# Substitutions in an antibody Fv against a BrnT family toxin

The site on this BrnT family toxin posed a mixed chemical problem: aromatic and aliphatic side chains lay among many aspartates and glutamates. An antibody Fv had to cover nonpolar surface while accommodating charges that are costly to remove from water.

Target: MRVEGFLWDDDNVEHIARHDVYPFEVEEVFEARNYTYRVKGKRGDERFVTLGQTLDSRYLTVVWALREKLVYVITARDSTQSERRLLQKRGKGRR

Starting Fv: VH: QVQLQQSGTELMRPGASVKISCKAFGYTFTNGLLNWMKQRPGQGLDWIGYIRPANEKTTNNRKFKGKATLTVDRSSSTAYMELSSLTSEDSAVYYCARMDVLYIALDYWGQGTLVTVSA VL: DIVLTQSPTYLAVSLGQRATISCRASESYRLSLSFTVHWYQQKPGQPPKLLIYRTSKLASGIPARFSGSGSRTDFTLTINPVETDDVATYYCQQLHSRQVTFGSGTKLEIK

This is the structural model for those sequences.
């Protein structure tokens, strides 16, 4: 899947700010080794989950949707222990 | 009300080191990023770096690598910047400023600390 | 590294008229926040004060005669109408790849 960048608006910036997450931290997760999988949204729409680390080794879980080749971040938060283990397992395999 | 209070004027000799402080009031110190800027007389603003008090990780402007060391003391809600191997080029006003996670902007600034380096 | 170029360096505007200050980023990356610029006002002997955040949002306590706009690499601060209290130096600022960059500055004067 190829994306051309991020779509940031007041709603998604405010949403991730509730988890003390900056937009640049999300961008770092996408630019580094990560693991992305598809999920189904509440309305049946296609969404994605990306697991990764920031440049300062913060583990984030990002839920997003594709909007015209741009990543629209729905939420981002610190990863759970099981999500971190999944990244380690699958991320190692993706080298 | 958010306030950043910096330590006072420093008169220094070349080759010395100086450590200046920035004490935070009126917000949770571990939220956001604490930034430092340099401004020489009549000049623009140079970003030195920031520290995230929550995890004490730093990011520096490459221009200031090896010059500035950023630390915090979370128990006193105080940030520090140490400048090493001072030269006349380090003579400036130094500001601390908070970068809020919602604004993603430097919304509160300290009053500035004048550092003068002379033989 | 991003360079923010402001124009003009010096701006003289008659009281009551419109002032327009440009900020241009040297590059724009699809995976970065280069679409967001902040504006600051600095008077002599004072720290900078936040005017506009995230390109177009007015900071608390700032008069509505200040406004911001722009996208990608081109951003604008507008002051309309200019008042005597607006004599200051103005800076744009951007965060990109964990690096904070300030523009070169624009000094506003009253004719």
């Amino acid at each position: 899947m190829r994306v051309e960048g991020f779509l940031w608006d007041d709603d998604n910036v405010e949403h991730i700010a509730r988890h003390d997450v900056y937009p640049f931290e999300v961008e770092e997760v996408f630019e580094a080794r990560n693991y992305t999988y598809r999920v189904k949204g509440k309305r049946g729409d296609e969404r994605f989950v990306t697991l990764g680390q920031t440049l300062d080794s913060r583990y984030l879980t990002v839920v997003w949707a594709l909007r015209e080749k741009l990543v629209y971040v729905i939420t981002a938060r610190d990863s759970t222990q099981s999500e971190r283990r999944l990244l380690q397992k699958r991320g190692k395999g993706r080298r | 009300q958010v306030q950043l209070q910096q330590s006072g004027t420093e008169l220094m000799r070349p080759g010395a080191s100086v450590k200046i402080s920035c004490k935070a009031f009126g917000y949770t110190f571990t939220n956001g990023l604490l930034n430092w800027m340099k401004q020489r007389p009549g000049q623009g603003l140079d970003w030195i770096g920031y520290i995230r008090p929550a995890n004490e990780k730093t990011t520096n402007n490459r221009k200031f690598k090896g010059k500035a060391t950023l630390t915090v003391d979370r128990s006193s809600s105080t940030a520090y910047m140490e400048l090493s191997s001072l030269t006349s080029e380090d003579s400036a006003v130094y500001y601390c400023a908070r970068m809020d996670v919602l604004y993603i902007a430097l919304d509160y600034w300290g009053q500035g600390t004048l550092v003068t380096v002379s033989a | 590294d991003i360079v923010l170029t402001q124009s003009p360096t010096y701006l003289a505007v008659s009281l009551g008229q419109r002032a327009t200050i440009s900020c241009r980023a040297s590059e724009s990356y699809r995976l970065s926040l280069s679409f967001t610029v902040h504006w600051y006002q600095q008077k002599p002997g004072q720290p900078p004060k936040l005017l506009i955040y995230r390109t177009s949002k007015l900071a608390s306590g700032i008069p509505a005669r200040f406004s911001g706009s722009g996208s990608r690499t081109d951003f604008t601060l507008t002051i309309n109408p200019v008042e005597t209290d607006d004599v200051a130096t103005y800076y744009c600022q951007q965060l990109h790849s964990r690096q904070v960059t300030f523009g070169s500055g624009t000094k506003l004067e009253i004719k």

All structures and outcomes were computed, and nothing was measured in the laboratory. Binder residues are marked VH or VL, and unmarked residues belong to the toxin. Numbering is sequential along each chain and follows no antibody scheme.

## 1. VL Arg30

Relative to the starting design, asparagine in place of VL Arg30 was predicted to give an equivalent binder. Neither side chain made a lasting contact with the toxin from this CDR-L1 position, and the substitution was not kept.

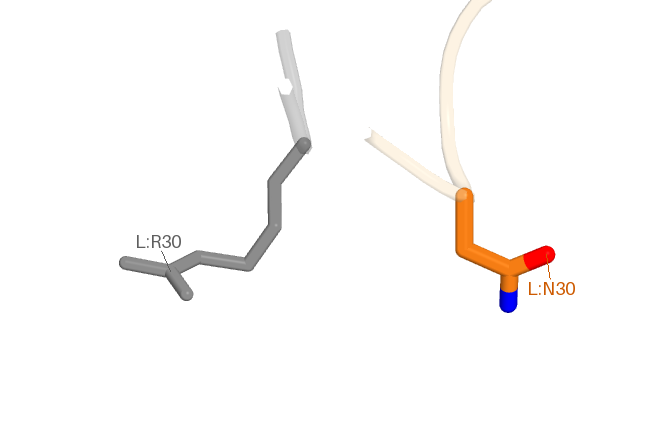
Asparagine (orange) in place of VL Arg30 (gray), with the old binder laid onto the new pose and no target residue (blue in other close-ups) near enough to draw. In every panel, a dashed line is a polar contact in that particular model; the text counts only contacts that most of the models share.

## 2. VH Gly32, VH Asp100 and VL Leu33

There was reason to expect that leucine in place of VH Gly32, glycine in place of VH Asp100 and isoleucine in place of VL Leu33 left binding neither stronger nor weaker. Both VH positions stayed marginal. VL Ile33 still lay against Trp8 and Pro23 and also reached Phe24 and Glu27, while VH Arg52 traded its salt bridge with Asp20 for one with Asp56. Gains and losses may have balanced, and the mutant was set aside.

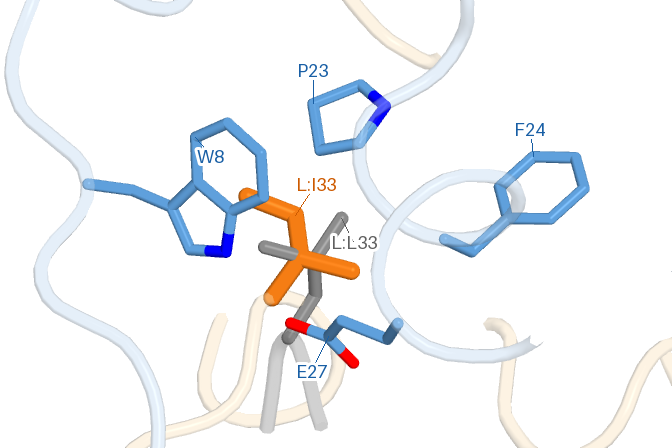
Isoleucine in place of VL Leu33, with target Trp8, Pro23, Phe24 and Glu27.

## 3. VL Ser32

With asparagine in place of VL Ser32, binding was expected to persist essentially unchanged. Serine had grazed Glu27 and asparagine grazed Phe6, so neither polar group found a firm partner. The starting design stood.

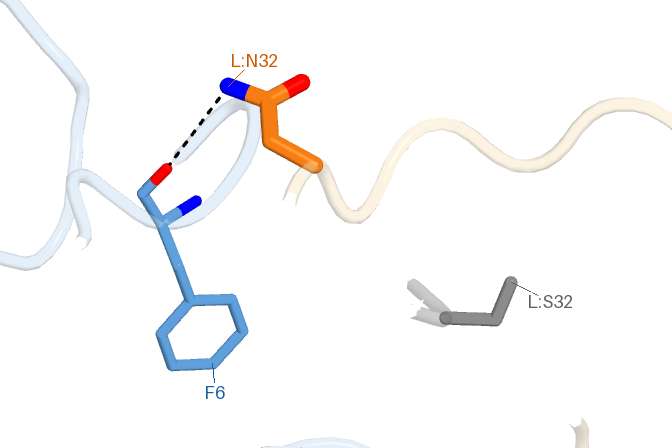
Asparagine in place of VL Ser32 near target Phe6, with the old binder laid onto the new pose.

## 4. VL Arg30, Leu31 and Phe35

Histidine in place of VL Arg30, with arginine in place of both VL Leu31 and VL Phe35, gave a predicted equal of the starting design. VL Arg31 rested against Glu4, which leucine had only brushed, but formed no salt bridge. The other positions stayed clear of the toxin, and nothing was carried forward.

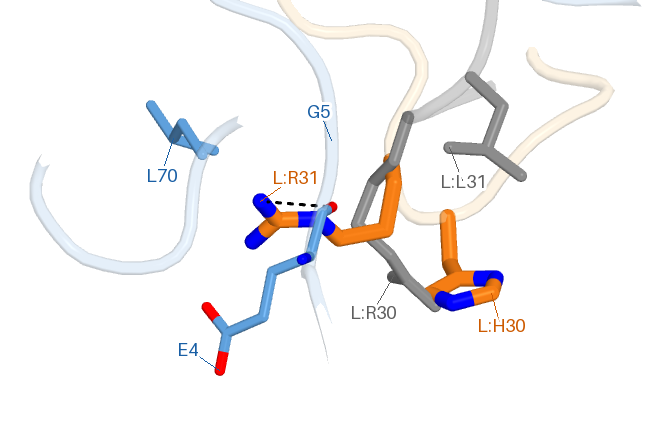
Arginine in place of VL Leu31 and histidine in place of VL Arg30, with target Glu4, Gly5 and Leu70 and the old binder laid onto the new pose.

## 5. VH Leu102

Glutamate in place of VH Leu102 was expected to make binding stronger. The CDR-H3 leucine had covered Glu14 and Ala17, whereas glutamate lay against Glu14, bringing like charges together. That contact did not explain the gain. However, VL Arg54 acquired a salt bridge to Glu14, which may have outweighed the repulsion. This mutant became the best design so far.

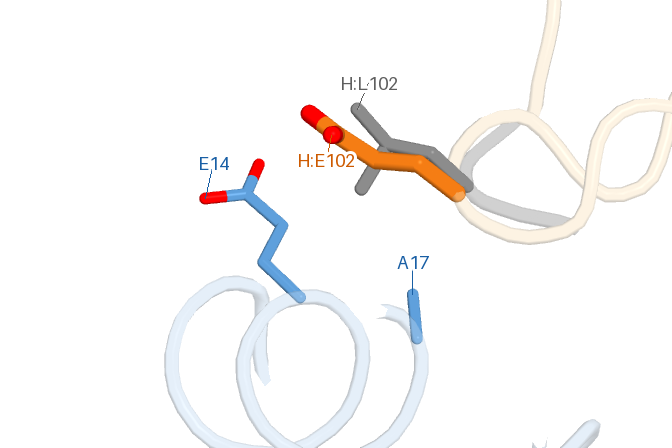
Glutamate in place of VH Leu102, with target Glu14 and Ala17.

## 6. VL Gln99

When proline was put in place of VL Gln99, modelled binding weakened. Neither residue held the toxin directly, but the bridge from VL Arg54 to Glu14 disappeared, as did the contacts of VH Asn55 and VH Lys57 with Asp56. Proline may have constrained CDR-L3 and shifted the fit. Glutamine was retained.

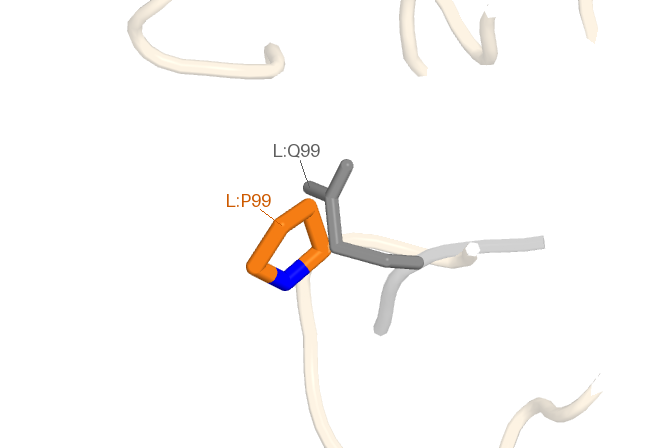
Proline in place of VL Gln99, with no target residue close enough to draw.

## 7. VH Thr30

Relative to the best design so far, valine in place of VH Thr30 made an equivalent binder in the prediction. These similarly shaped side chains both skimmed Asp20, suggesting that the hydroxyl contributed little. Threonine stayed.

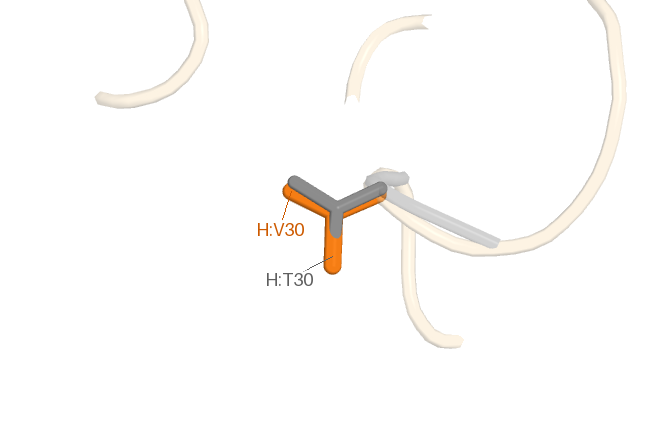
Valine in place of VH Thr30, with no target residue close enough to draw.

## 8. VL Arg54

There was reason to expect that leucine in place of VL Arg54 made binding weaker. From CDR-L2, arginine had paired with Asp10 and Glu14 while leaning on Val13. The shorter, uncharged leucine kept none of this, and VH contacts with Asp56 also lapsed. Lost charge pairing was the likely cause, and arginine was retained.

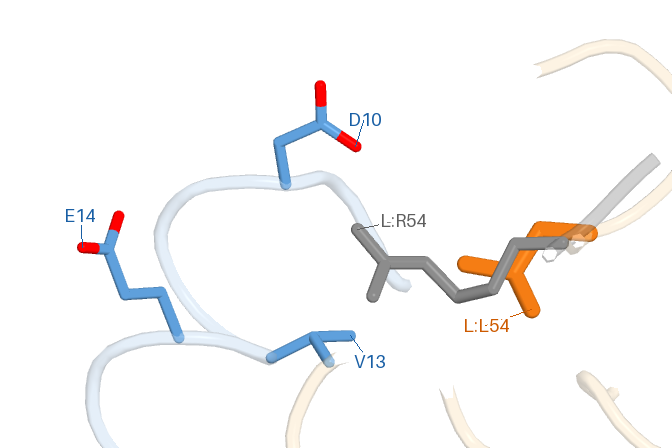
Leucine in place of VL Arg54, with target Asp10, Val13 and Glu14.

## 9. VH Asn31, VH Arg52 and VL Arg54

With histidine in place of both VH Asn31 and VL Arg54, and lysine in place of VH Arg52, predicted binding weakened sharply. VH Lys52 preserved the salt bridges to Asp20 and Glu25, but VH His31 loosened from Asp20. VL His54, short and probably neutral, merely brushed Asp10. Its missing salt bridges plausibly contributed, although the effects could not be separated. The mutant was dropped.

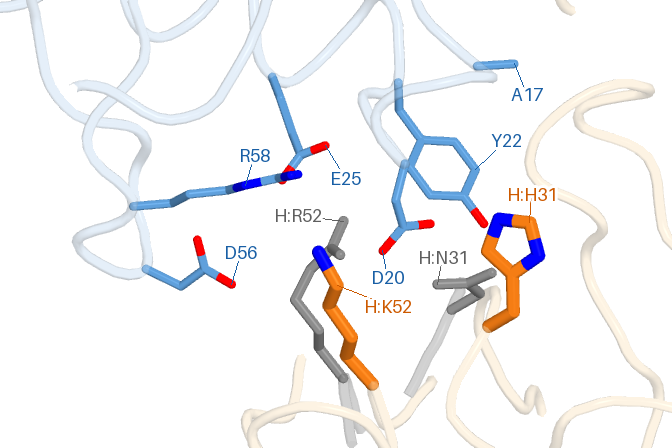
Lysine in place of VH Arg52 and histidine in place of VH Asn31, with target residues including Asp20, Glu25 and Arg58.

## 10. VH Val101

Compared with the best design so far, proline in place of VH Val101 gave a better predicted binder. Both residues sat against Ala17, Asp20 and Tyr22, so the contacts offered no explanation. The ring may have held CDR-H3 in a shape suited to binding. It was carried forward alongside VH Glu102.

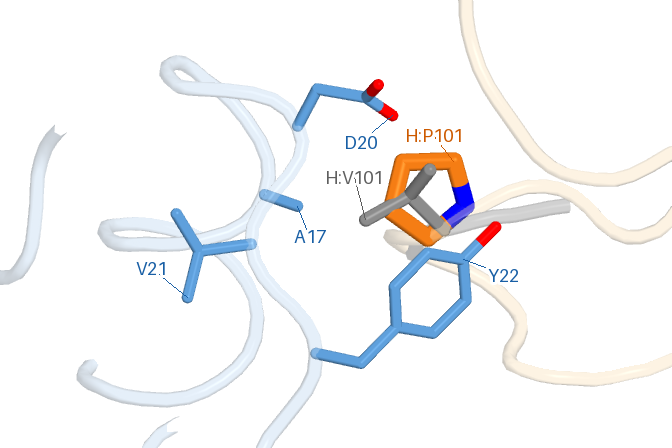
Proline in place of VH Val101, with target Ala17, Asp20, Val21 and Tyr22.

## 11. VH Met99, VH Ile104 and VL Leu95

Asparagine in place of both VH Met99 and VL Leu95, with leucine in place of VH Ile104, was expected to make binding neither stronger nor weaker. VH Asn99 kept methionine's contacts with Tyr22, and VH Leu104 spread beyond Pro23 to Val13 and Tyr22. Polar VL Asn95 largely gave up the Phe24 ring, perhaps offsetting that gain. None was kept.

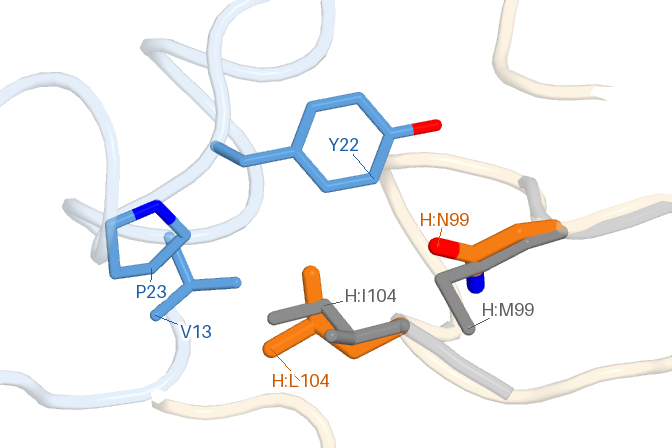
Leucine in place of VH Ile104 and asparagine in place of VH Met99, with target Val13, Tyr22 and Pro23.

## 12. VL Ser32

When threonine stood in place of VL Ser32, computed binding remained about the same. A hydrogen bond to Glu27 replaced glancing contacts with Phe6 and Trp8. Such a bond may only repay the cost of displacing water, and serine stayed.

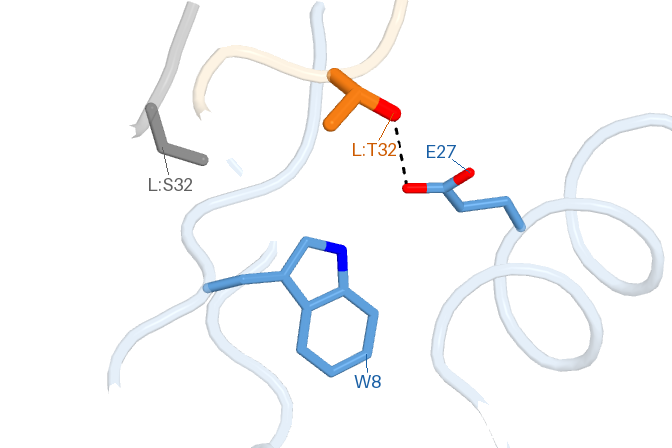
Threonine in place of VL Ser32, with target Trp8 and Glu27 and the old binder laid onto the new pose.

## 13. VH Asn31, VL Ser32 and VL Arg54

Relative to the best design so far, tyrosine in place of both VH Asn31 and VL Arg54, with methionine in place of VL Ser32, made a poorer predicted binder. VH Tyr31 settled against Ala17 and Asp20 and hydrogen-bonded to the Ala17 backbone, while VL Met32 found no partner. VL Tyr54 could not replace the salt bridges to Asp10 and Glu14, probably the larger effect. The mutant was discarded.

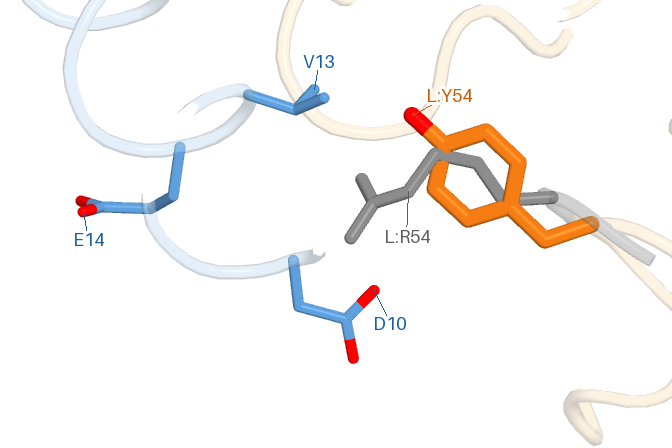
Tyrosine in place of VL Arg54, with target Asp10, Val13 and Glu14.

## 14. VH Ile104, VL Arg30 and VL Ser32

There was reason to expect that leucine in place of VH Ile104, methionine in place of VL Arg30 and asparagine in place of VL Ser32 left binding much as it was. VH Leu104 again added Val13 and Tyr22, while VL Asn32 stayed peripheral. VL Met30 forfeited a salt bridge that arginine had by now formed with Glu27, possibly cancelling the extra packing. The mutant was not adopted.

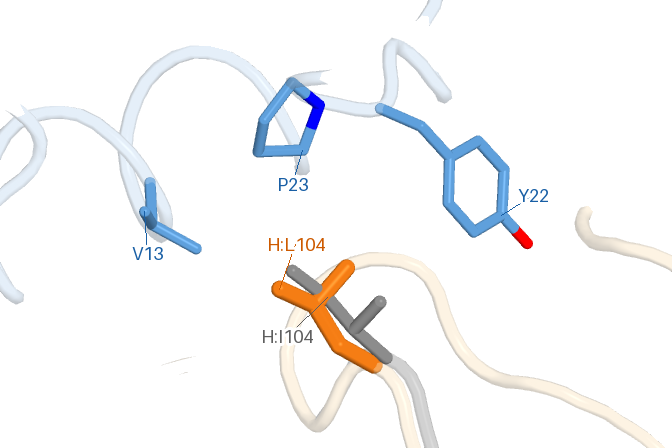
Leucine in place of VH Ile104, with target Val13, Tyr22 and Pro23.

## 15. VH Tyr50, VH Ile104 and VL Arg54

With isoleucine in place of VH Tyr50, phenylalanine in place of VH Ile104 and aspartate in place of VL Arg54, binding was predicted to weaken greatly. The Fv could not be placed reliably, so its new contacts were unknown. Aspartate may have repelled Asp10 and Glu14, and phenylalanine may have crowded Pro23, while VH Tyr50 had only grazed Phe24. All were rejected.

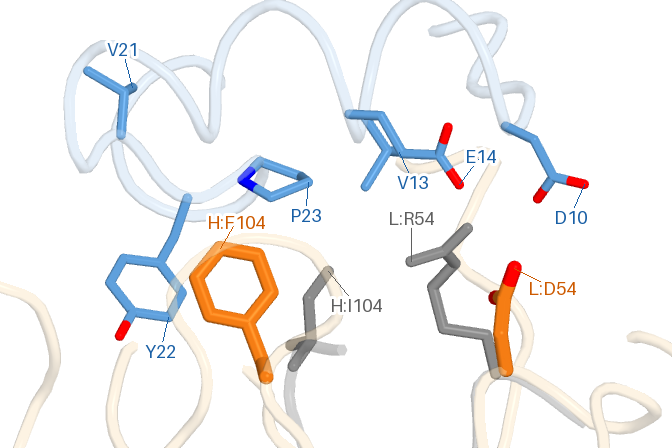
Phenylalanine in place of VH Ile104 and aspartate in place of VL Arg54, laid onto the earlier design's pose, with target residues including Asp10, Glu14, Tyr22 and Pro23.

## 16. VH Asn55, VH Met99 and VL Ser34

Serine in place of VH Asn55, asparagine in place of VH Met99 and valine in place of VL Ser34 gave a better predicted binder than the best design so far. VH Ser55 let go of a faint contact with Asp56, and VL Val34 edged toward Trp8 and Val13. VH Asn99 added a hydrogen bond to Tyr22, which also gained packing from VL Leu95 but lost its backbone hydrogen bond with VH Leu33.

A better fit around Tyr22 was plausible, yet mutant 11 had also contained VH Asn99 without improving. No substitution could be credited alone, and all were kept.

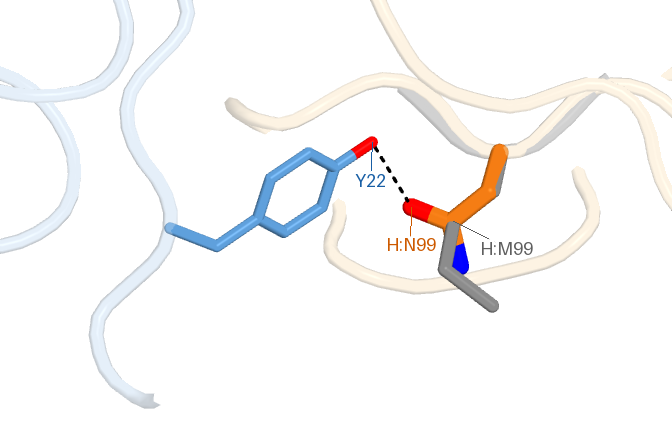
Asparagine in place of VH Met99, with target Tyr22.

## The resulting design and what the site favored

Mutant 16 was the best overall and was predicted to bind far better than the start. It carried VH Ser55, VH Asn99, VH Pro101, VH Glu102 and VL Val34.

Final Fv: VH: QVQLQQSGTELMRPGASVKISCKAFGYTFTNGLLNWMKQRPGQGLDWIGYIRPASEKTTNNRKFKGKATLTVDRSSSTAYMELSSLTSEDSAVYYCARNDPEYIALDYWGQGTLVTVSA VL: DIVLTQSPTYLAVSLGQRATISCRASESYRLSLVFTVHWYQQKPGQPPKLLIYRTSKLASGIPARFSGSGSRTDFTLTINPVETDDVATYYCQQLHSRQVTFGSGTKLEIK

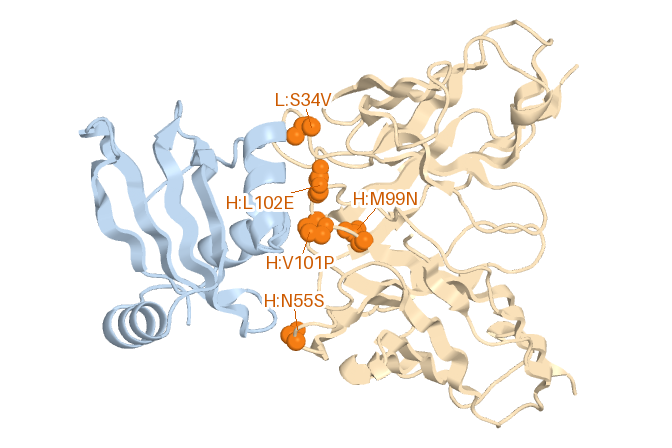
The final complex, with the target pale blue, the binder pale orange and side chains that differ from the start as orange spheres.

The predictions favored long, positive side chains facing the toxin's acids. VL Arg54 paired with Asp10 and Glu14, VL Lys57 with Asp10, VH Arg52 with Asp20 and Glu25, and VL Arg98 with Glu28 and Asp56. Of these, only VL Arg54 was tested alone. Charge matching was not the whole story, since glutamate was preferred to leucine at VH position 102 despite nearby Glu14.

The modelled interface also favored compact nonpolar residues around Tyr22, Pro23 and Phe24, supplied by VH Leu33, VH Pro101, VH Ile104 and VL Leu95, with VH Asn99 hydrogen-bonding to Tyr22. Changes at VL positions 30 to 32 brought no evident benefit. The predictions argued against proline at VL position 99 and against neutral or acidic replacements for VL Arg54, as every mutant lacking that arginine fared worse.